# Mutating a minibinder against the JetD C-terminal domain

The target was a bacterial Wadjet protein JetD C-terminal domain-containing protein: MVIFGRGYHFEHWKNCTWLQKVDLRYWGDLDTHGFRILDQFRMIFPHTTSFLMDRNTLMQHEISWGDEPKPTTVELARLTPDEAVLYDDLRFNRIRRNLRLEQEFIRFGKIEEAVACI

The starting design was a 92-residue minibinder: QKTIDVTPEEMSEILKEFANPTVIVIPEPSGRKKSKRQRRLLYRKARRTARLLAKKKGADLPVVADPEGPNRFTLVIERGGKTRRIPYRIRQ

At the site, the binder's second strand (residues 22–27) lay between two target strands, pairing with M1 and I3 on one side and D23, R25 and W27 on the other. Its third strand paired with target V2 and F4. Its first helix rested against target W18, while its second crossed target F4, E104 and the helix bearing F108, I111 and V115.

Nothing here was measured: the structures were computed, and every binding outcome was inferred from them. Each mutant was compared with the parent sequence, meaning the best design up to that point.

## Mutant 1: E28N and K45R

E28N with K45R was predicted to stabilize the complex. In the binder's loop, E28 had only grazed target G5, R6 and G7, whereas N28 formed a backbone hydrogen bond with G5. On the second helix, R45 kept lysine's hydrogen bonds to the backbone of target E104 and I106, and its packing moved from I111 to E104. Arginine's several donors may suit those backbone carbonyls, but the two mutations' effects were not separated. Both were carried forward.

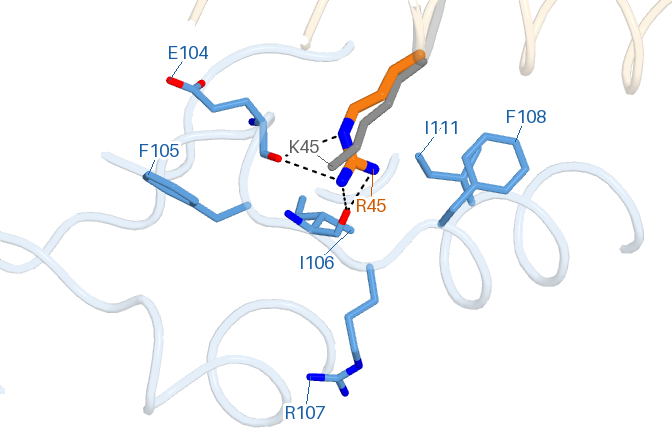
K45R is shown near target E104, I106 and I111, with the old side chain gray, the new one orange and target residues blue. Here and below, any dashes link polar atoms that lie close in one sampled model; only those that persist from model to model count as bonds in the text.

## Mutant 2: P21Q and L53R

P21Q and L53R together were predicted to be strongly damaging. Just before the second strand, P21 had paired with the backbone of target D23; Q21 bonded to the backbone of target M1 instead. On the second helix, R53 leaned on target V115, which leucine had scarcely reached, while binder L52 lost that contact. Disturbed strand pairing or a charge on a nonpolar patch could have been responsible.

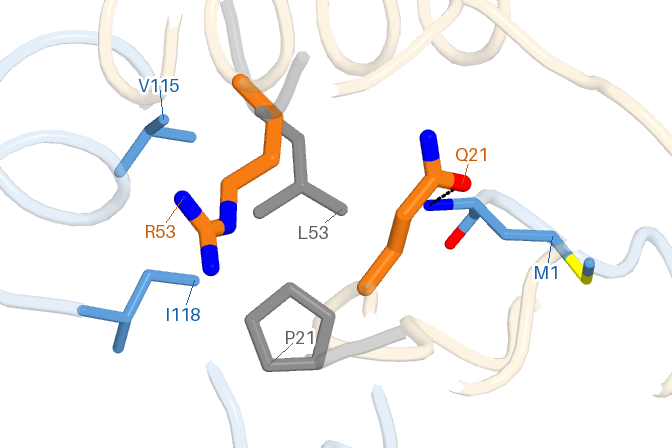
L53R and P21Q are shown with target M1, V115 and I118.

## Mutant 3: P21G and I24V

The P21G and I24V pair was predicted to be tolerated, with no gain, so the parent sequence stayed. G21 preserved the backbone bond to target D23. V24 still paired with target M1 and I3 and packed against R25 and F51. Valine, like isoleucine, is β-branched and favors strands, which probably made it an adequate substitute.

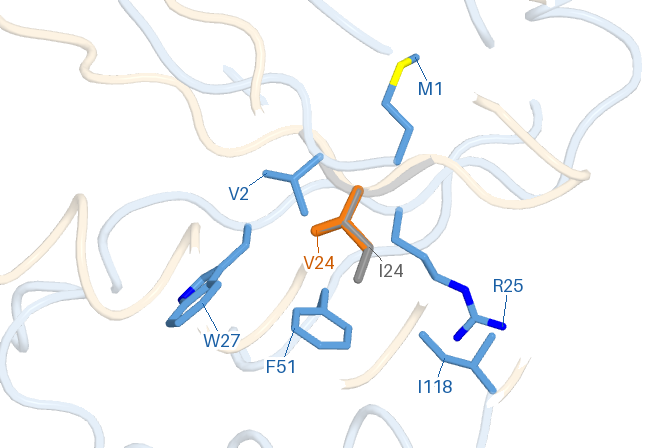
I24V is shown among target M1, R25, W27 and F51.

## Mutant 4: S12T and Q38Y

Combining S12T with Q38Y was predicted to destabilize the complex greatly. On the first helix, S12 had hydrogen-bonded to target W18 and the backbone of N15, but T12 only brushed W18 and K21. On the second helix, Y38 retained glutamine's bond to target E104 and lost the one to E102. Either larger side chain may have fitted its polar contacts poorly.

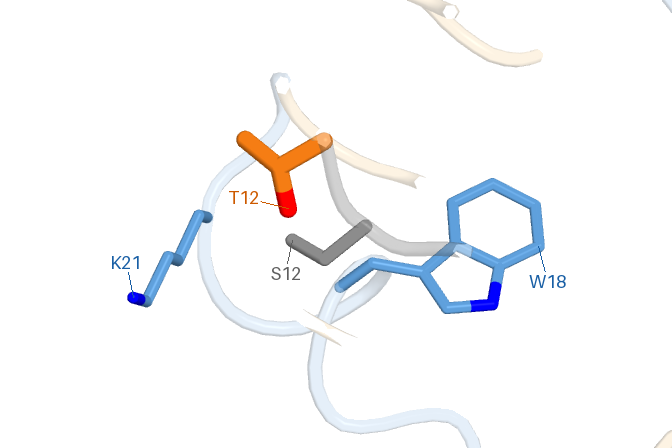
S12T is shown near target W18 and K21, with the old binder superimposed on the new pose.

## Mutant 5: K16D and P70Q

The mutant carrying K16D and P70Q underperformed in silico. K16, on the first helix, had lain against target W18, and the shorter aspartate found no lasting contact. Loop residue Q70 touched target H12 without the backbone hydrogen bond that proline had made. Binder S12 also lost its bonds to W18, suggesting a looser hold on this patch.

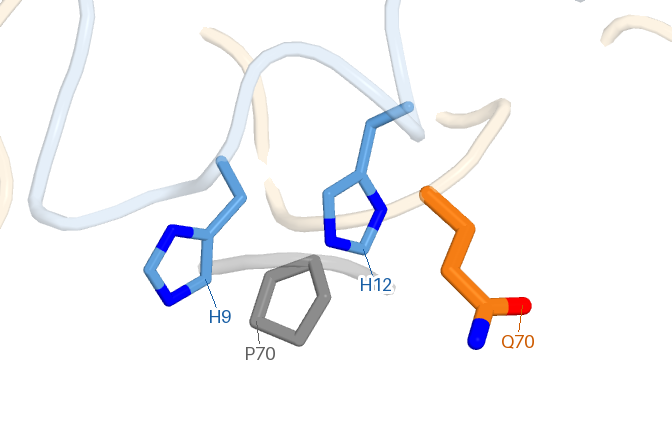
P70Q is shown beside target H9 and H12.

## Mutant 6: P21G and T22P

P21G with T22P performed about as well as the parent sequence in silico and was not kept. G21 lost the backbone bond to target D23, and P22 lost threonine's hydrogen bond to the same residue. Proline nevertheless packed against target D23 and I118 and stayed paired with M1, presumably through its carbonyl. The entrance to this strand appeared forgiving.

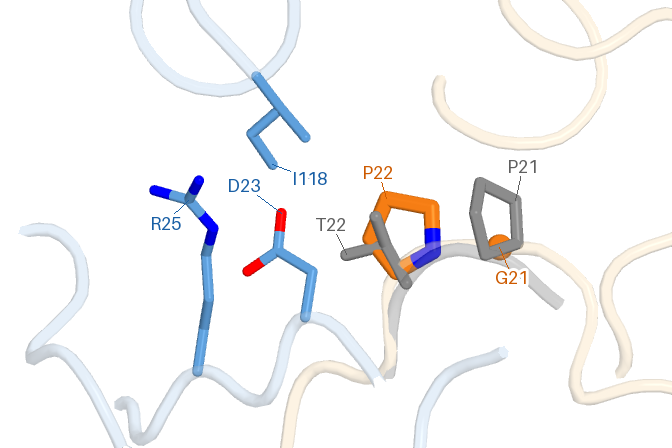
T22P and P21G are shown with target D23, R25 and I118.

## Mutant 7: I24V and R45H

I24V plus R45H was predicted to be severely damaging. V24 kept its strand pairing, and H45 still bonded to the backbone of target E104 and I106, so local contacts did not explain the drop. Farther away, the first helix lost contacts with target H12, W13 and W18. Because I24V was tolerated in mutant 3, the shorter, mostly neutral histidine was the likelier cause.

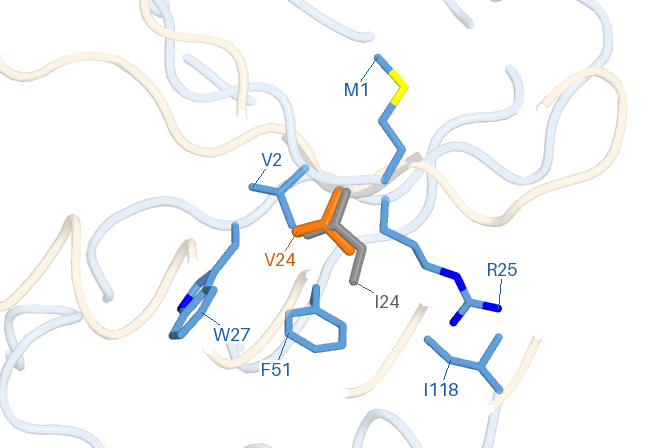
I24V is shown with target R25, W27 and F51.

## Mutant 8: K57L and I90Q

With K57L and I90Q, the binder underperformed by a wide margin in silico. K57, on the second helix, had only skimmed target I118, and leucine made no consistent contact. On the fifth strand, I90 had packed against target H12, a contact that the polar glutamine gave up. Binder S12 also lost its bonds to target W18, so I90 may have helped seat the first helix.

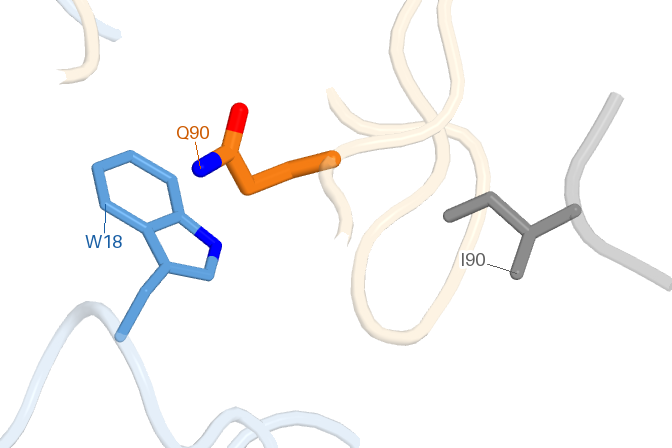
I90Q is shown near target W18, with the old binder overlaid on the new pose.

## Mutant 9: N28M and R45K

N28M and the reversion R45K were predicted to destabilize the complex. M28 kept the backbone bond to target G5 and added packing against F4, while K45 retained both bonds to the target backbone. These contacts offered little explanation, although binder S12 again lost its bonds to target W18. The result agreed with mutant 1 without revealing which position mattered.

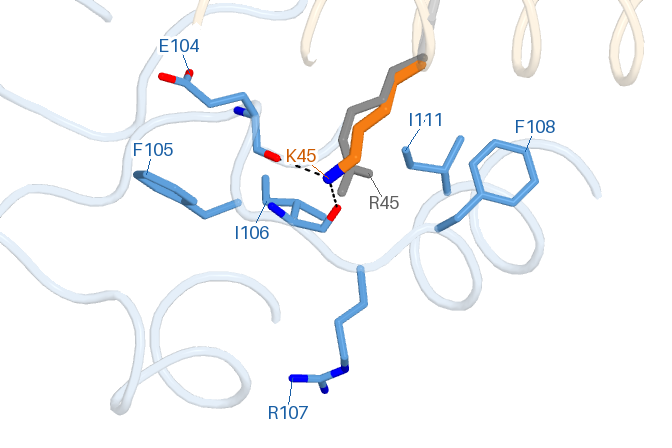
R45K is shown with target E104, I106, F108 and I111.

## Mutant 10: M11K and P67F

M11K together with P67F was predicted to be advantageous. On the first helix, M11 had rested against target H12; K11 hydrogen-bonded to that residue's backbone and packed against W13. On the third strand, F67 kept proline's contacts with target I3 and W13 and added backbone bonds to F4 and R6. Replacing proline frees a backbone NH, which plausibly extended the pairing, though either mutation could have driven the gain. Both entered the parent sequence.

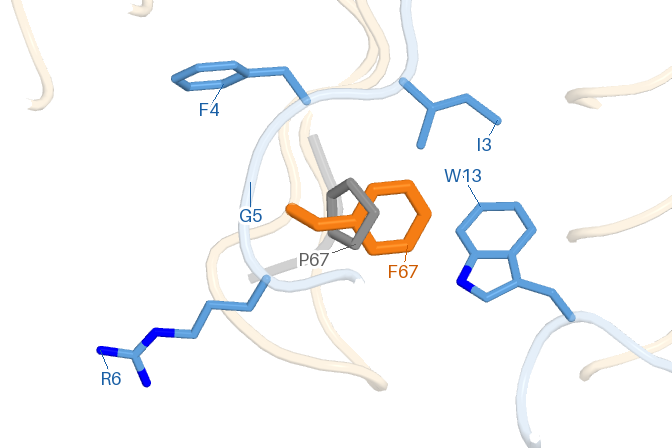
P67F is shown with target I3, F4, R6 and W13.

## Mutant 11: K34I and Y43V

K34I and Y43V were predicted to be tolerated but no better, and were not adopted. Loop residue K34 had formed salt bridges with target D29, E102 and E104, all lost with isoleucine. Binder R32 gained a salt bridge to D29 and may have compensated. On the second helix, V43 still touched target F4, so that contact did not seem to need an aromatic ring.

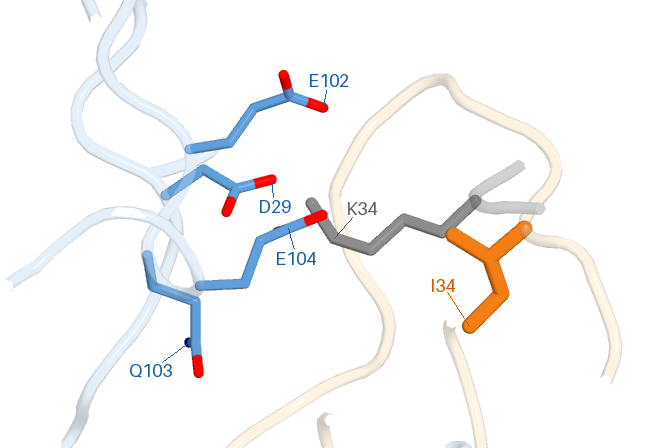
K34I is shown near target D29, E102 and E104.

## Mutant 12: P27M and D66V

P27M combined with D66V underperformed in silico. At the end of the second strand, P27 had packed against target Y26 and G28; M27 instead paired with I3 and G5 and touched F4 and W27. At the strand's other end, binder P21 and T22 lost their bonds to the target. On the third strand, V66 largely withdrew from target F4. The new bonds apparently did not offset these losses.

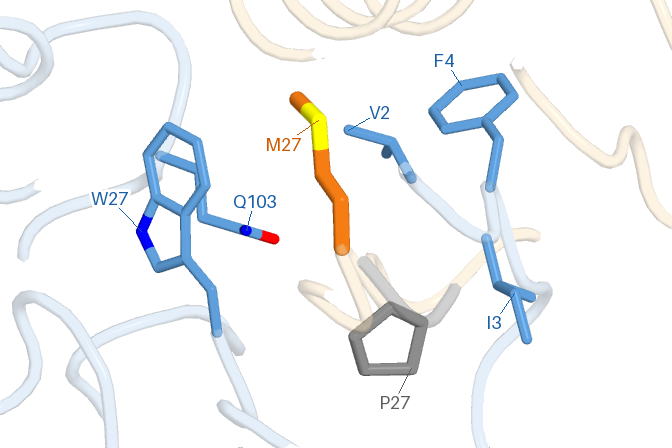
P27M is shown with target I3, F4 and W27, with the old binder placed onto the new pose.

## Mutant 13: V25I and I26M

The neighboring mutations V25I and I26M were predicted to be damaging. Both kept the second strand's backbone bonds, and I25 reached beyond target Y26 to I3, W13, L24 and F41. M26 touched target V2, F4 and W27, as isoleucine had. Binder R45 and A50, however, lost contact with target I111 and V2, respectively. Crowding or methionine's greater flexibility may have outweighed the extra packing.

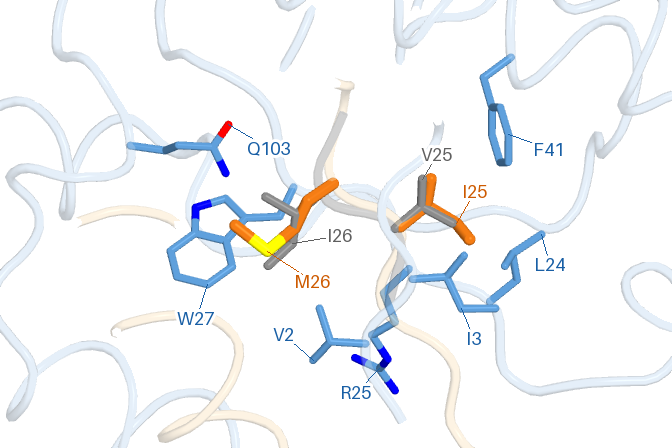
V25I and I26M are shown among target V2, I3, L24, W27 and F41.

## Mutant 14: I24V and D66V

Pairing I24V with D66V was predicted to destabilize the complex. V24 kept its backbone bonds and traded target F51 for W27, while V66 still packed against target F4. Binder K11 and S12 lost hydrogen bonds to target H12 and W18. Both mutants containing D66V had underperformed, which pointed toward position 66, though its own contacts gave no clear reason.

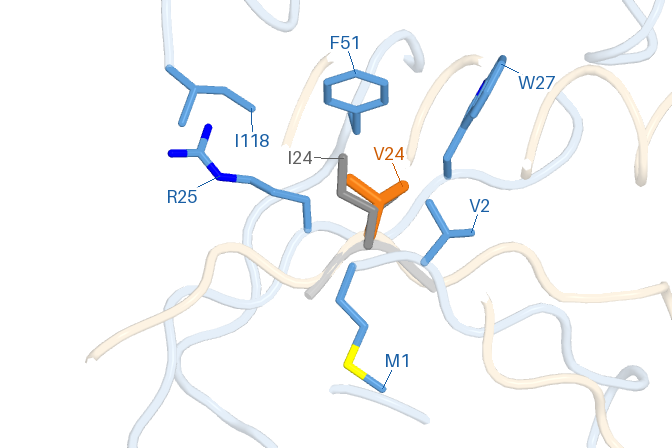
I24V is shown beside target V2, R25, W27 and F51.

## Mutant 15: I26M and N28E

I26M with the reversion N28E underperformed sharply in silico. M26 preserved its packing but lost the backbone bond to target G5. E28 kept its own bond to G5, so that bond did not require asparagine, and its packing shifted to target R6. The first helix again lost hydrogen bonds. Each substitution had appeared in a weaker design before, and both may have contributed.

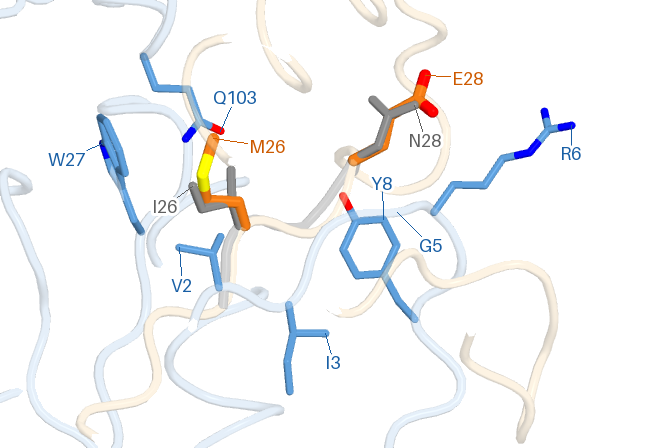
I26M and N28E are shown with target I3, G5, R6 and W27.

## Mutant 16: R39Q and A50W

R39Q and A50W, both on the second helix, were predicted to be damaging. Q39 hardly reached target F4, against which the longer arginine had lain. W50 touched target V2 as alanine had, but binder T49 lost its contact there. The bulky indole may have been too large for this closely packed face.

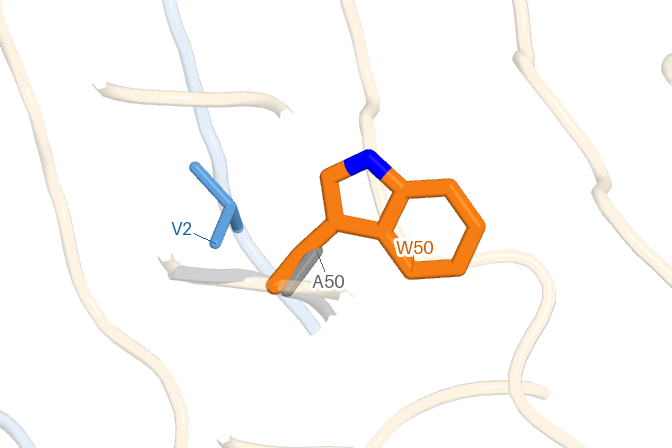
A50W is shown against target V2.

## Mutant 17: I24P and V25A

I24P with V25A was predicted to destabilize the complex severely, and the binder shifted on the target. P24 kept the bond to target M1 but lost the bond to I3 and the packing against R25 and F51. A25 touched target F51 and no longer paired with R25 and W27. Proline lacks a backbone NH and alanine favors strands less than valine, so pairing probably suffered on both edges.

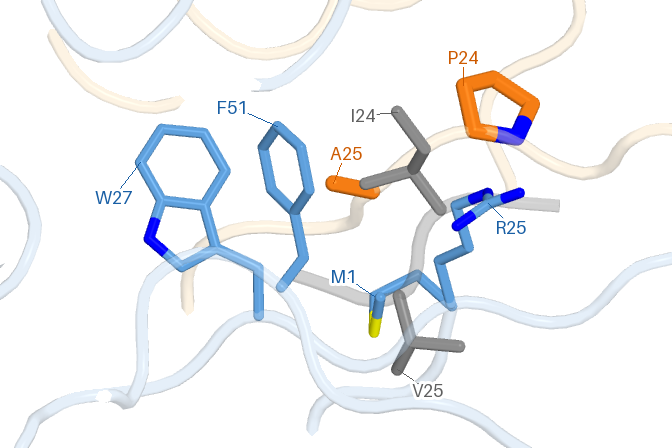
V25A and I24P are shown with target M1, R25, W27 and F51, with the old binder superimposed on the new pose.

## The final design

Mutant 10 was the best overall. It carried M11K, E28N, K45R and P67F, far outperformed the starting design in silico, and had a confidently predicted interface.

Its sequence was: QKTIDVTPEEKSEILKEFANPTVIVIPNPSGRKKSKRQRRLLYRRARRTARLLAKKKGADLPVVADFEGPNRFTLVIERGGKTRRIPYRIRQ

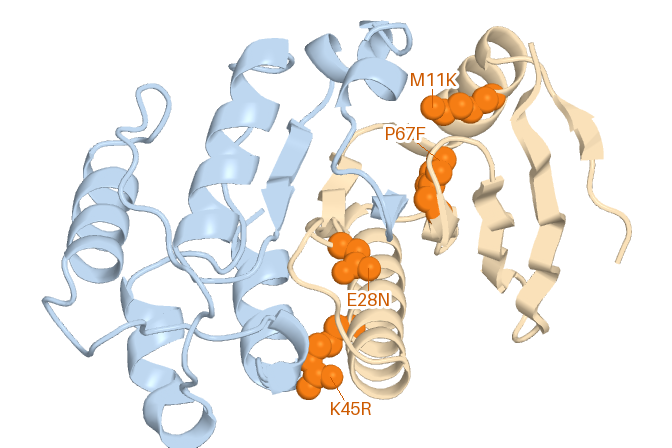
The whole final complex is shown with the target pale blue, the binder pale orange and the side chains that differ from the start as orange spheres.

## What this target wants from a binder

The predictions favored a binder strand paired on both edges, between target M1–G5 and D23–W27. Compact β-branched side chains suited binder positions 23–26, with isoleucine or possibly valine at 24, followed by P27 and N28. The third strand extended the sheet along target V2, F4 and R6, with D66 and F67 in the best design.

On the binder's first helix, the favored arrangement placed lysine at 11 near the target H12 backbone, a small hydrogen-bonding serine at 12, and L15 and K16 against target W18. On the second, it placed arginine at 45 against the backbone of target E104 and I106, alanine at 50 against V2, and leucines at 42 and 52 against F4 and V115.

The predictions disfavored mutants with proline in the middle of the second strand, larger or more flexible residues at 25–27, valine at 66, bulk at 50 or charge at 53. Many weaker mutants also loosened the first helix from target H12 and W18, whereas glycine at 21, proline at 22 and the changes at 34 and 43 were accommodated. Since mutations always came in pairs, these single-position preferences remain inferences.